Q: What is the target, and where does this 69-residue minibinder sit on it?

Target sequence: MVTCKKYTELHDMIKDIKIAMLTTVESNGCLRSVPMTTMQTECEGLVWFFTNFDSQKVEDIRINSCINVTYSDIQKNVFVSVTGKAEVVKDPLKMQELWKPVLTAYFPGGLEDPDLGLLKVSIDEAEYWDSRTGKMIQVWEMSKDAVKS

Starting binder sequence: GSEEISRALRRELERAEREAEEYMSEHDVSPRERRIIERILDIMEELAAAGNAEDFEDALRYLRVQMMQ

Structure prediction before any mutation:
């Protein structure tokens, strides 16, 4: 309800910004950022990425699940920072739902490729800057706003 | 309809192919990276022929991310 409305607002802001920077915490405590293509955002406060199940970023996430995802649209001066927790999952139904033909270039085995995994990001907080409205607006704690009578 | 969309996608594919060739000629691209780029372009060709604009645009985004690394 209220939480779904905030996730819809976030979704509307980032839906045209398909490439994000995913930042993870390495084992030495330093940060590492890589570009990722966002598969889907949902009213449930989730962001999804396909990933190689054996990659270094997956190993780092298993040790420290804290992550940040940033979206930047320089042409529109819209910038979004999403903080949350990442989990690597093998969910065949979700993989089939999100599958795109281009992924065969990376995962020749398709949906049954042993290296295929999903990165599931649970959104804790989001913050954005939108110069079209002339406002910097902070959106935070998406899991707690209970519906108010 | 579909023929008009497919022709537009083929023009975009030609641009993407030139961009990929330029990228691979200007960088020391590994055999693995070259193969991934070539596979994406092959998939884009199939999608353009089918007039599948949505999946084509997705593939183009993946190609661009691949060439950012």
């Amino acid at each position: 309800m209220v939480t779904c409305k905030k996730y819809t607002e976030l979704h509307d802001m980032i839906k045209d910004i398909k490439i994000a920077m995913l930042t993870t915490v390495e084992s030495n405590g330093c940060l590492r950022s890589v570009p990722m293509t966002t598969m889907q955002t949902e009213c449930e406060g989730l962001v999804w990425f396909f990933t190689n199940f054996d990659s270094q970023k997956v190993e780092d996430i298993r040790i420290n699940s804290c992550i940040n995802v940033t979206y930047s649209d320089i042409q529109k001066n819209v910038f979004v920072s999403v903080t949350g927790k990442a989990e690597v999952v093998k969910d065949p139904l979700k993989m089939q739902e999100l599958w795109k033909p281009v992924l065969t270039a990376y995962f020749p085995g398709g949906l049954e490729d042993p290296d295929l995994g999903l990165l599931k990001v649970s959104i804790d907080e989001a913050e954005y800057w939108d110069s079209r409205t002339g406002k910097m607006i902070q959106v935070w704690e998406m899991s707690k706003d209970a519906v108010k009578s | 309809g579909s023929e008009e969309i497919s022709r537009a996608l083929r023009r975009e594919l030609e641009r993407a192919e030139r961009e990929a060739e330029e990228y691979m000629s200007e960088h020391d691209v590994s055999p693995r990276e070259r193969r991934i780029i070539e596979r994406i372009l092959d998939i884009m060709e199939e999608l353009a022929a089918a007039g599948n604009a949505e999946d084509f645009e997705d593939a183009l985004r993946y190609l661009r991310v691949q060439m950012m690394q």

A: The target is pyridoxamine 5'-phosphate oxidase from Sporocytophaga. Its site combines a helical stretch from Pro101 to Tyr106, strand residues Ile19, Pro35 and Thr37, and loop residues Lys18, Thr38, Met39 and Lys100. All structures and binding effects here are computed predictions, not experimental measurements.

Q: Explain what the binder mutations I43R and Y62W do to binding.

A: They are predicted to impair it greatly. In the binder's second helix, Arg43 keeps isoleucine's contacts with target Pro101 and Val102 but loses Thr104 and Ala105. In the third, Trp62 adds target Met39 and a backbone hydrogen bond to Tyr106, while binder Asp55 and Ala59 lose their packing. The larger side chains may disturb the fit.

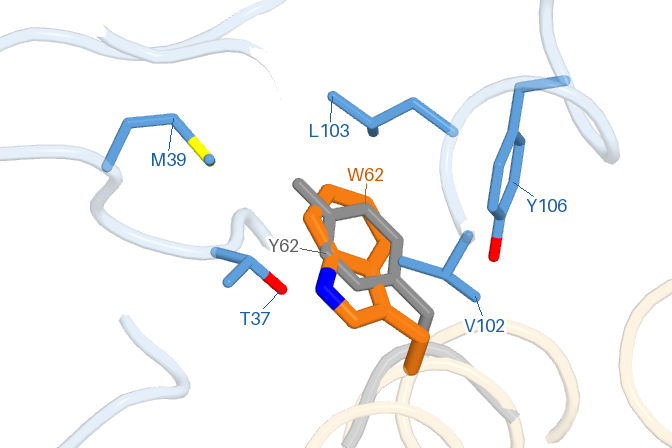
Y62W near target Thr37, Met39 and Tyr106, with the old side chain gray, the new one orange and target residues blue. Only one of the repeated predictions is pictured each time, with dashes for its possible hydrogen bonds; only those that persist from model to model count as bonds in the text.

Q: In which direction do D55S and Q66N push binding?

A: Downward from the starting design, in the predictions. Binder Asn66 retains the hydrogen bond to target Tyr106 and adds packing there. However, Ser55 only grazes target Pro101, and binder Ile43 loses that contact, so poorer coverage of the proline may be the cost.

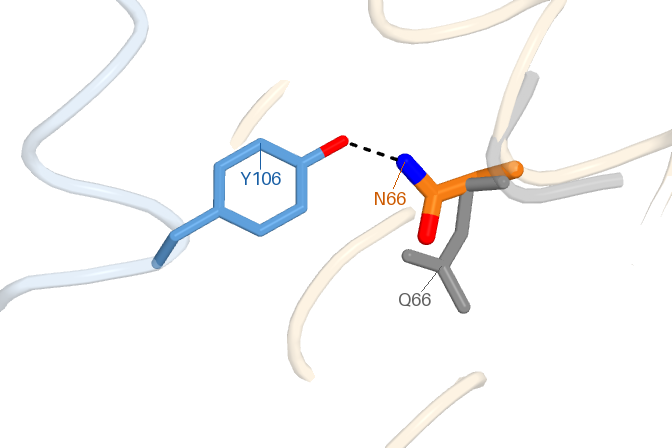
Q66N beside target Tyr106.

Q: Do I36S and A59Y strengthen binding?

A: No, predicted binding gets much weaker. Binder Ile36 originally rests against target Tyr106, and Ala59 against target Val102. The variant cannot be placed reliably, so there are no new contacts to explain the result. Lost nonpolar packing and crowding by tyrosine are both possibilities.

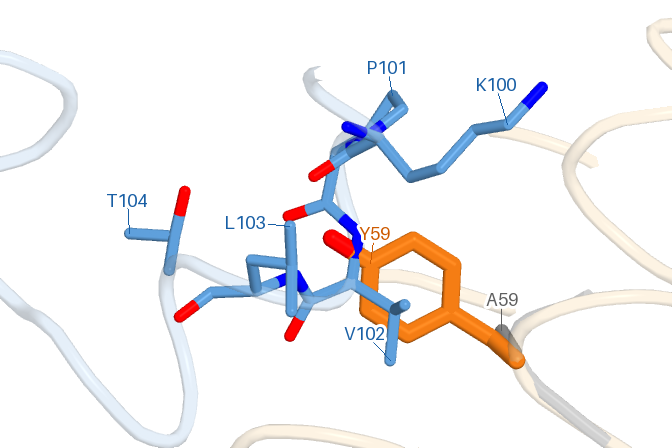
A59Y, overlaid on the earlier design's pose, near target Lys100 through Thr104.

Q: How would binding shift if the binder took on I5T and R61N?

A: It is expected to strengthen, making this the best design so far, and both mutations carry forward. Binder Arg61 puts a positive charge beside target Lys18, whereas neutral Asn61 keeps the packing without that charge. Relief of repulsion is the likely reason, since position 5, in the binder's first helix, has no lasting target contact either way. Neither mutation is tested alone, though.

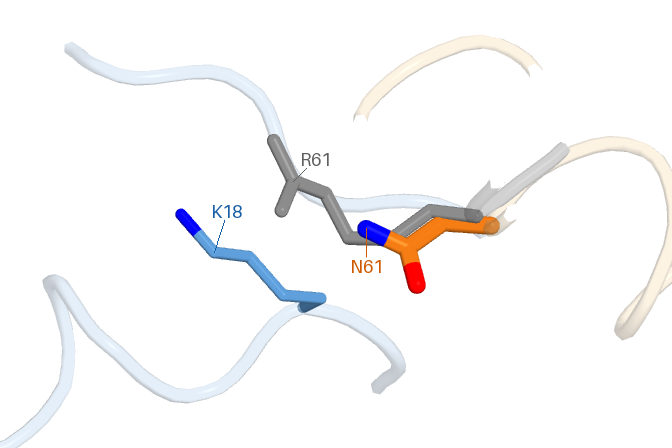
R61N beside target Lys18.

Q: Would you expect I43W and V65L to loosen the binder's hold?

A: Yes, the modelled hold is far looser than in the best design so far. Both side chains grow, yet touch less: Trp43 loses target Ala105, and Leu65 loses target Ile19 while keeping Pro35. Binder Asp58 also stops packing against target Lys100. Shape seems to matter more here than hydrophobic bulk.

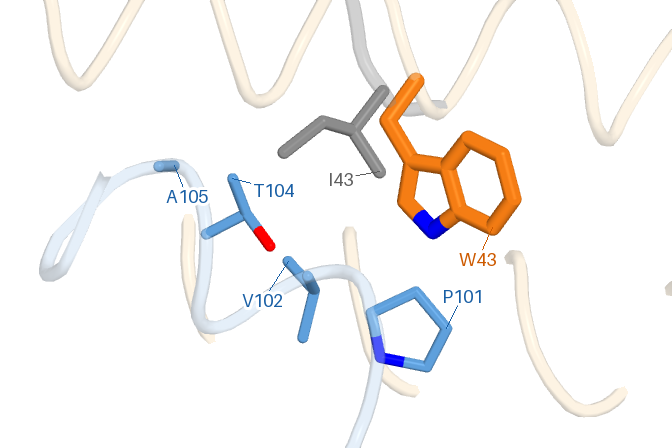
I43W near target Pro101, Val102, Thr104 and Ala105.

Q: Explain what D55L and E57D do to binding.

A: They leave predicted binding about the same and are not kept. Binder Leu55 lies against target Pro101 as aspartate does, and shortening Glu57 removes only a glancing contact with target Lys18.

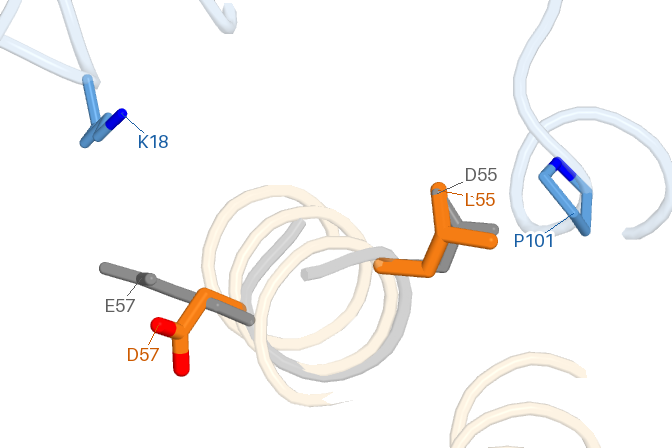
D55L and E57D with target Lys18 and Pro101.

Q: In which direction do I43E and Q66S push binding?

A: Sharply downward, as computed. Binder Ser66 still hydrogen-bonds to target Tyr106, but Glu43 gives up target Val102 and Ala105, and binder Asp55 comes off target Pro101. A carboxylate probably suits this nonpolar patch poorly, because it must shed water without gaining a charged partner.

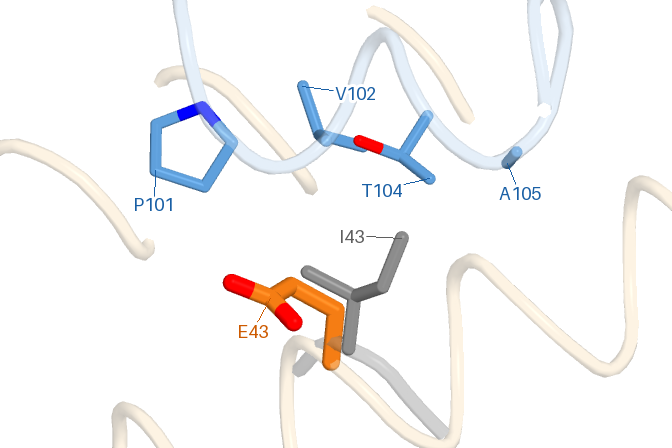
I43E near target Pro101, Val102 and Ala105.

Q: Do D58Y and Y62V strengthen binding?

A: Yes, predicted binding strengthens, and both join the best design so far. Binder Tyr58 gives up aspartate's salt bridge to target Lys100 but spreads across Thr37, Met39, Lys100 and Val102. The smaller Val62 keeps target Thr37, Val102 and Tyr106, losing Leu103. Meanwhile, binder Glu54 and Asp55 take over the pairing with target Lys100. Valine may make room for the new ring, although the two contributions cannot be separated.

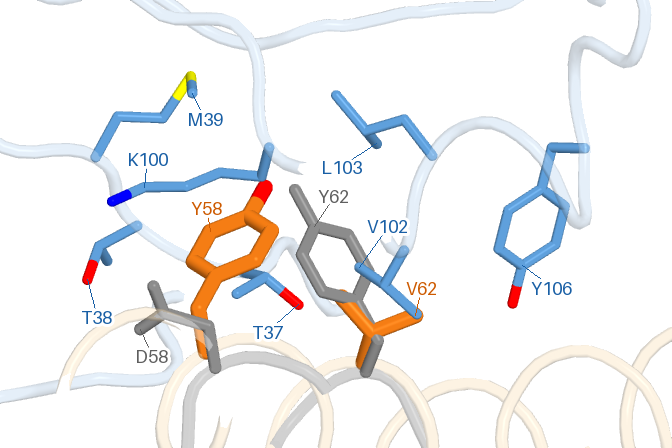
D58Y and Y62V among target Thr37, Met39, Lys100, Val102 and Tyr106.

Q: How would binding shift with D55K and M68L?

A: It would likely weaken, according to the prediction. Binder Lys55 still meets target Pro101, but the salt bridges from positions 54 and 55 to target Lys100 disappear, plausibly because like charges now face each other. Binder Leu68 also lacks methionine's contact with target Ile19.

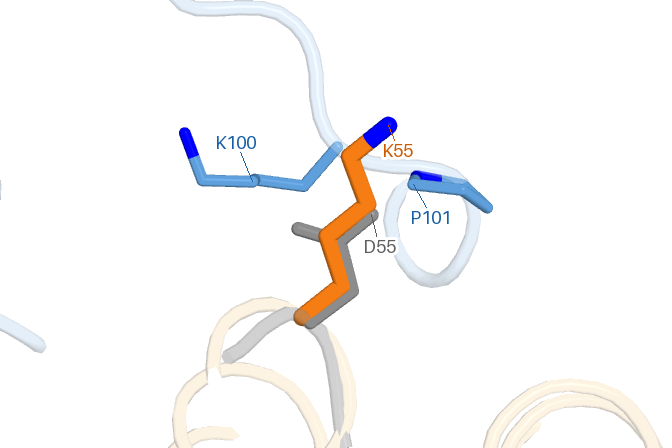
D55K beside target Lys100 and Pro101.

Q: Would you expect Y58L and N61L to loosen the hold?

A: Yes, the predicted hold loosens. Binder Leu61 still touches target Lys18, but Leu58 covers only Lys100 and Val102 on the target, apparently lacking the ring's reach to Thr37 and Met39. The binder also loses its Glu54 salt bridge and some packing by Val62 and Met68.

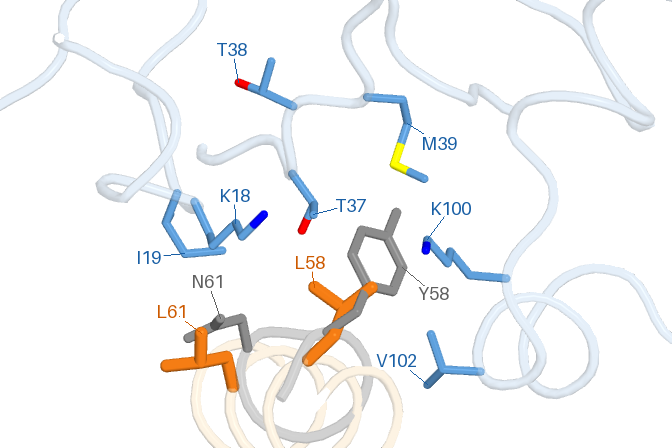
Y58L and N61L near target Lys18, Thr37, Met39, Lys100 and Val102.

Q: Explain what E33Q and A49R do to binding.

A: Computed binding is essentially unchanged, and neither is kept. These positions in the binder's second helix make no stable contact with the target before or after, which may be why their charges can change so freely.

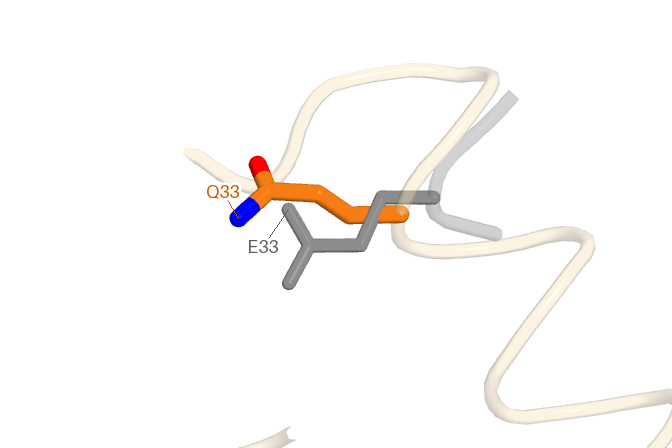
E33Q, with no target residue close enough to draw.

Q: In which direction do I43L and L47K push binding?

A: Downward, by prediction. Binder Leu43 keeps target Val102 but loses Pro101, while Lys47 still touches that proline, now with a charged side chain. Either the altered branching or the added charge could spoil this nonpolar fit.

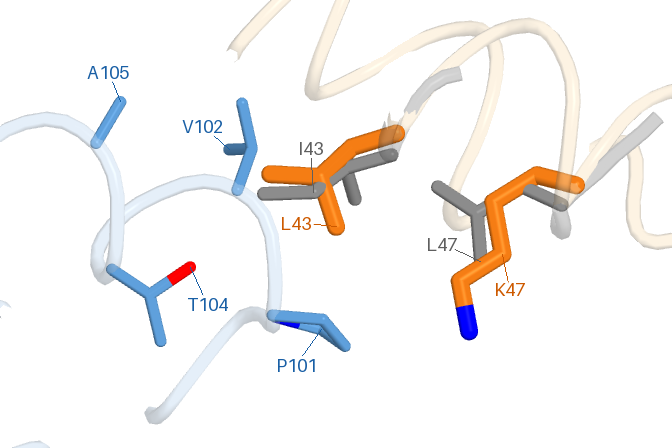
I43L and L47K near target Pro101 and Val102.

Q: Do L47I and N61M strengthen binding?

A: No, modelled binding gets weaker. Binder Ile47 scarcely reaches target Pro101, where leucine packs. Met61 adds target Ile19 alongside Lys18, and binder Ile43 gains target Ala105, so extra contacts do not guarantee improvement. The loss at the proline may outweigh them.

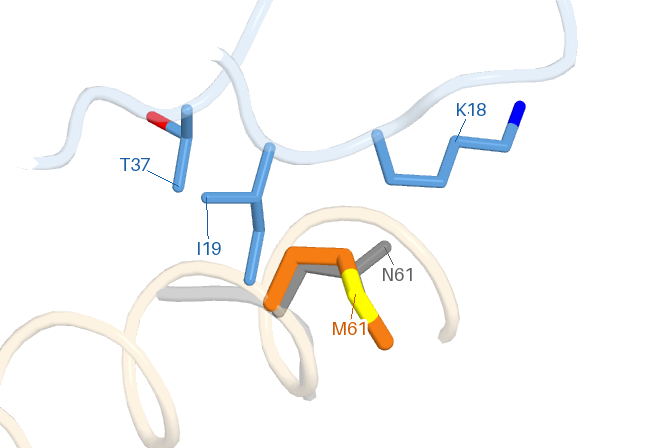
N61M near target Lys18, Ile19 and Thr37.

Q: How would binding shift with Y58E and N61Q?

A: It is predicted to weaken greatly. Binder Gln61 stays against target Lys18, and Glu58 forms a salt bridge with that lysine. But the ring's contacts with target Thr37, Met39 and Val102 vanish, as does binder Glu54's salt bridge. The new ion pair seems a poor substitute for broad packing.

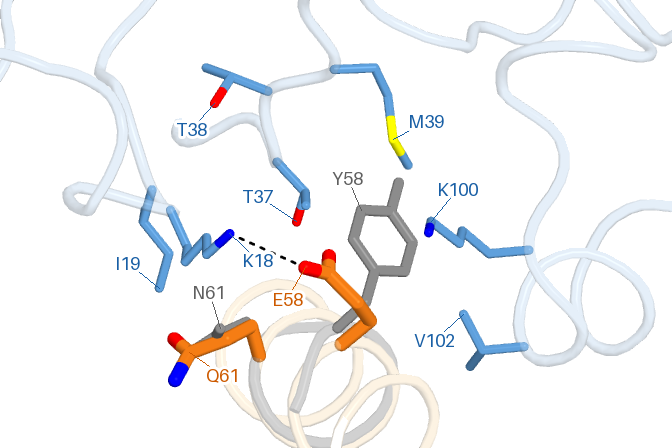
Y58E and N61Q near target Lys18, Thr37, Met39, Lys100 and Val102.

Q: Would you expect I36V and M68L to loosen the hold?

A: No, the predicted hold is about the same, so the best design so far stands. Binder Val36 still meets target Tyr106, and Leu68 keeps target Pro35 while losing Ile19. This tolerance suggests that D55K is the main liability in the earlier pairing with M68L.

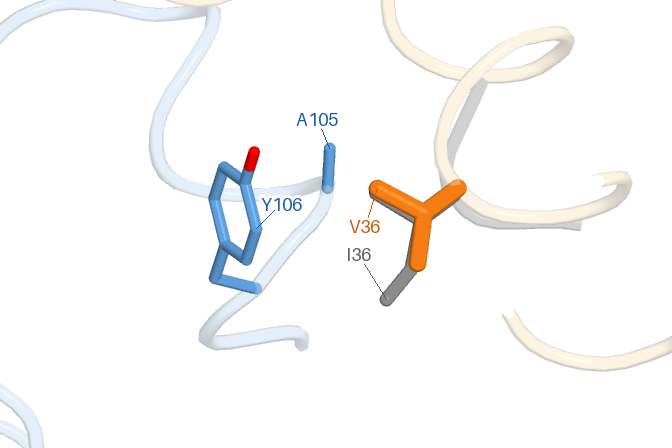
I36V beside target Ala105 and Tyr106.

Q: Explain what D55G and Y58Q do to binding.

A: They severely impair computed binding. Binder Gly55 has no persistent target contact, Gln58 retains only target Lys100, and the salt bridges to that lysine are gone. Packing gained elsewhere apparently cannot compensate, and flexible glycine may also destabilize the helix.

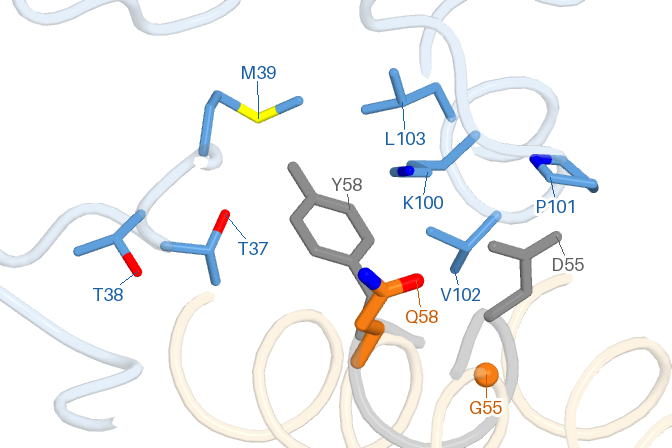
D55G and Y58Q near target Thr37, Met39, Lys100, Pro101 and Val102.

Q: In which direction do E54Q and D55V push binding?

A: The prediction points downward. Binder Val55 preserves packing against target Pro101, but neither new residue can form a salt bridge with target Lys100. With Tyr58 left in place, this suggests that the acidic pair contributes in its own right.

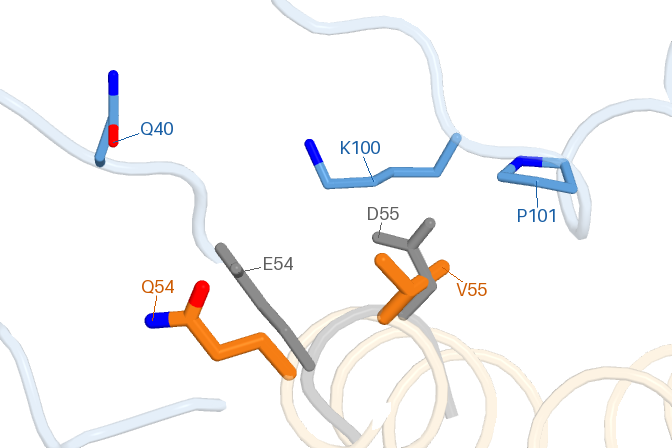
E54Q and D55V near target Gln40, Lys100 and Pro101.

Q: Do L47Q and M68E strengthen binding?

A: No, binding is predicted to get weaker. Binder Gln47 only brushes target Pro101, while Glu68 loses target Ile19 and hardly meets Pro35. Both put polar groups against nonpolar surfaces, so either could be responsible.

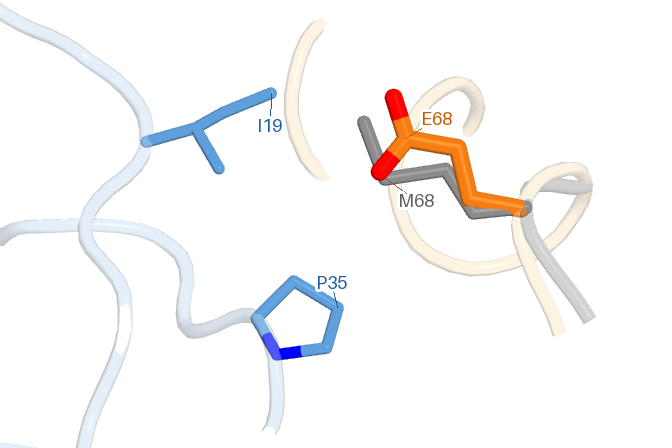
M68E beside target Ile19 and Pro35.

Q: Which design is best overall?

A: The one carrying I5T, D58Y, R61N and Y62V. It is predicted to bind far better than the start, with a confidently modelled interface.

Final binder sequence: GSEETSRALRRELERAEREAEEYMSEHDVSPRERRIIERILDIMEELAAAGNAEDFEYALNVLRVQMMQ

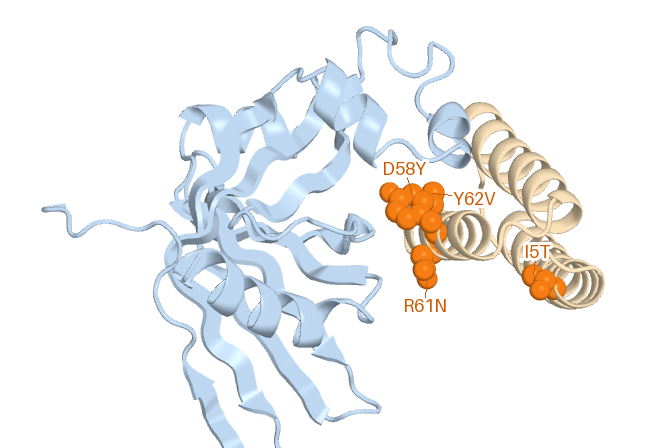
The final complex, with the target pale blue, the binder pale orange and side chains that differ from the start as orange spheres.

Q: What does this target want from a binder?

A: The predictions favor closely fitting nonpolar side chains around target Pro101, Val102 and Tyr106, supplied by binder Ile36, Ile40, Ile43, Leu47, Ala59 and Val62. They favor an aromatic Tyr58 on the binder, reaching target Thr37 and Met39, accompanied by acids at 54 and 55 for target Lys100. Neutral Asn61 suits the spot beside target Lys18, while binder Val65 and Met68 cover target Ile19 and Pro35. Binder Arg39 and Gln66 hydrogen-bond to target Thr104 and Tyr106 respectively, though no variant isolates their value.

The predictions disfavor positive charges facing the target's lysines, bulky or charged replacements for binder Ile43, polar residues at 47 and 68, and loss of the ring at 58. Because the mutations come in pairs, each of these preferences remains an inference.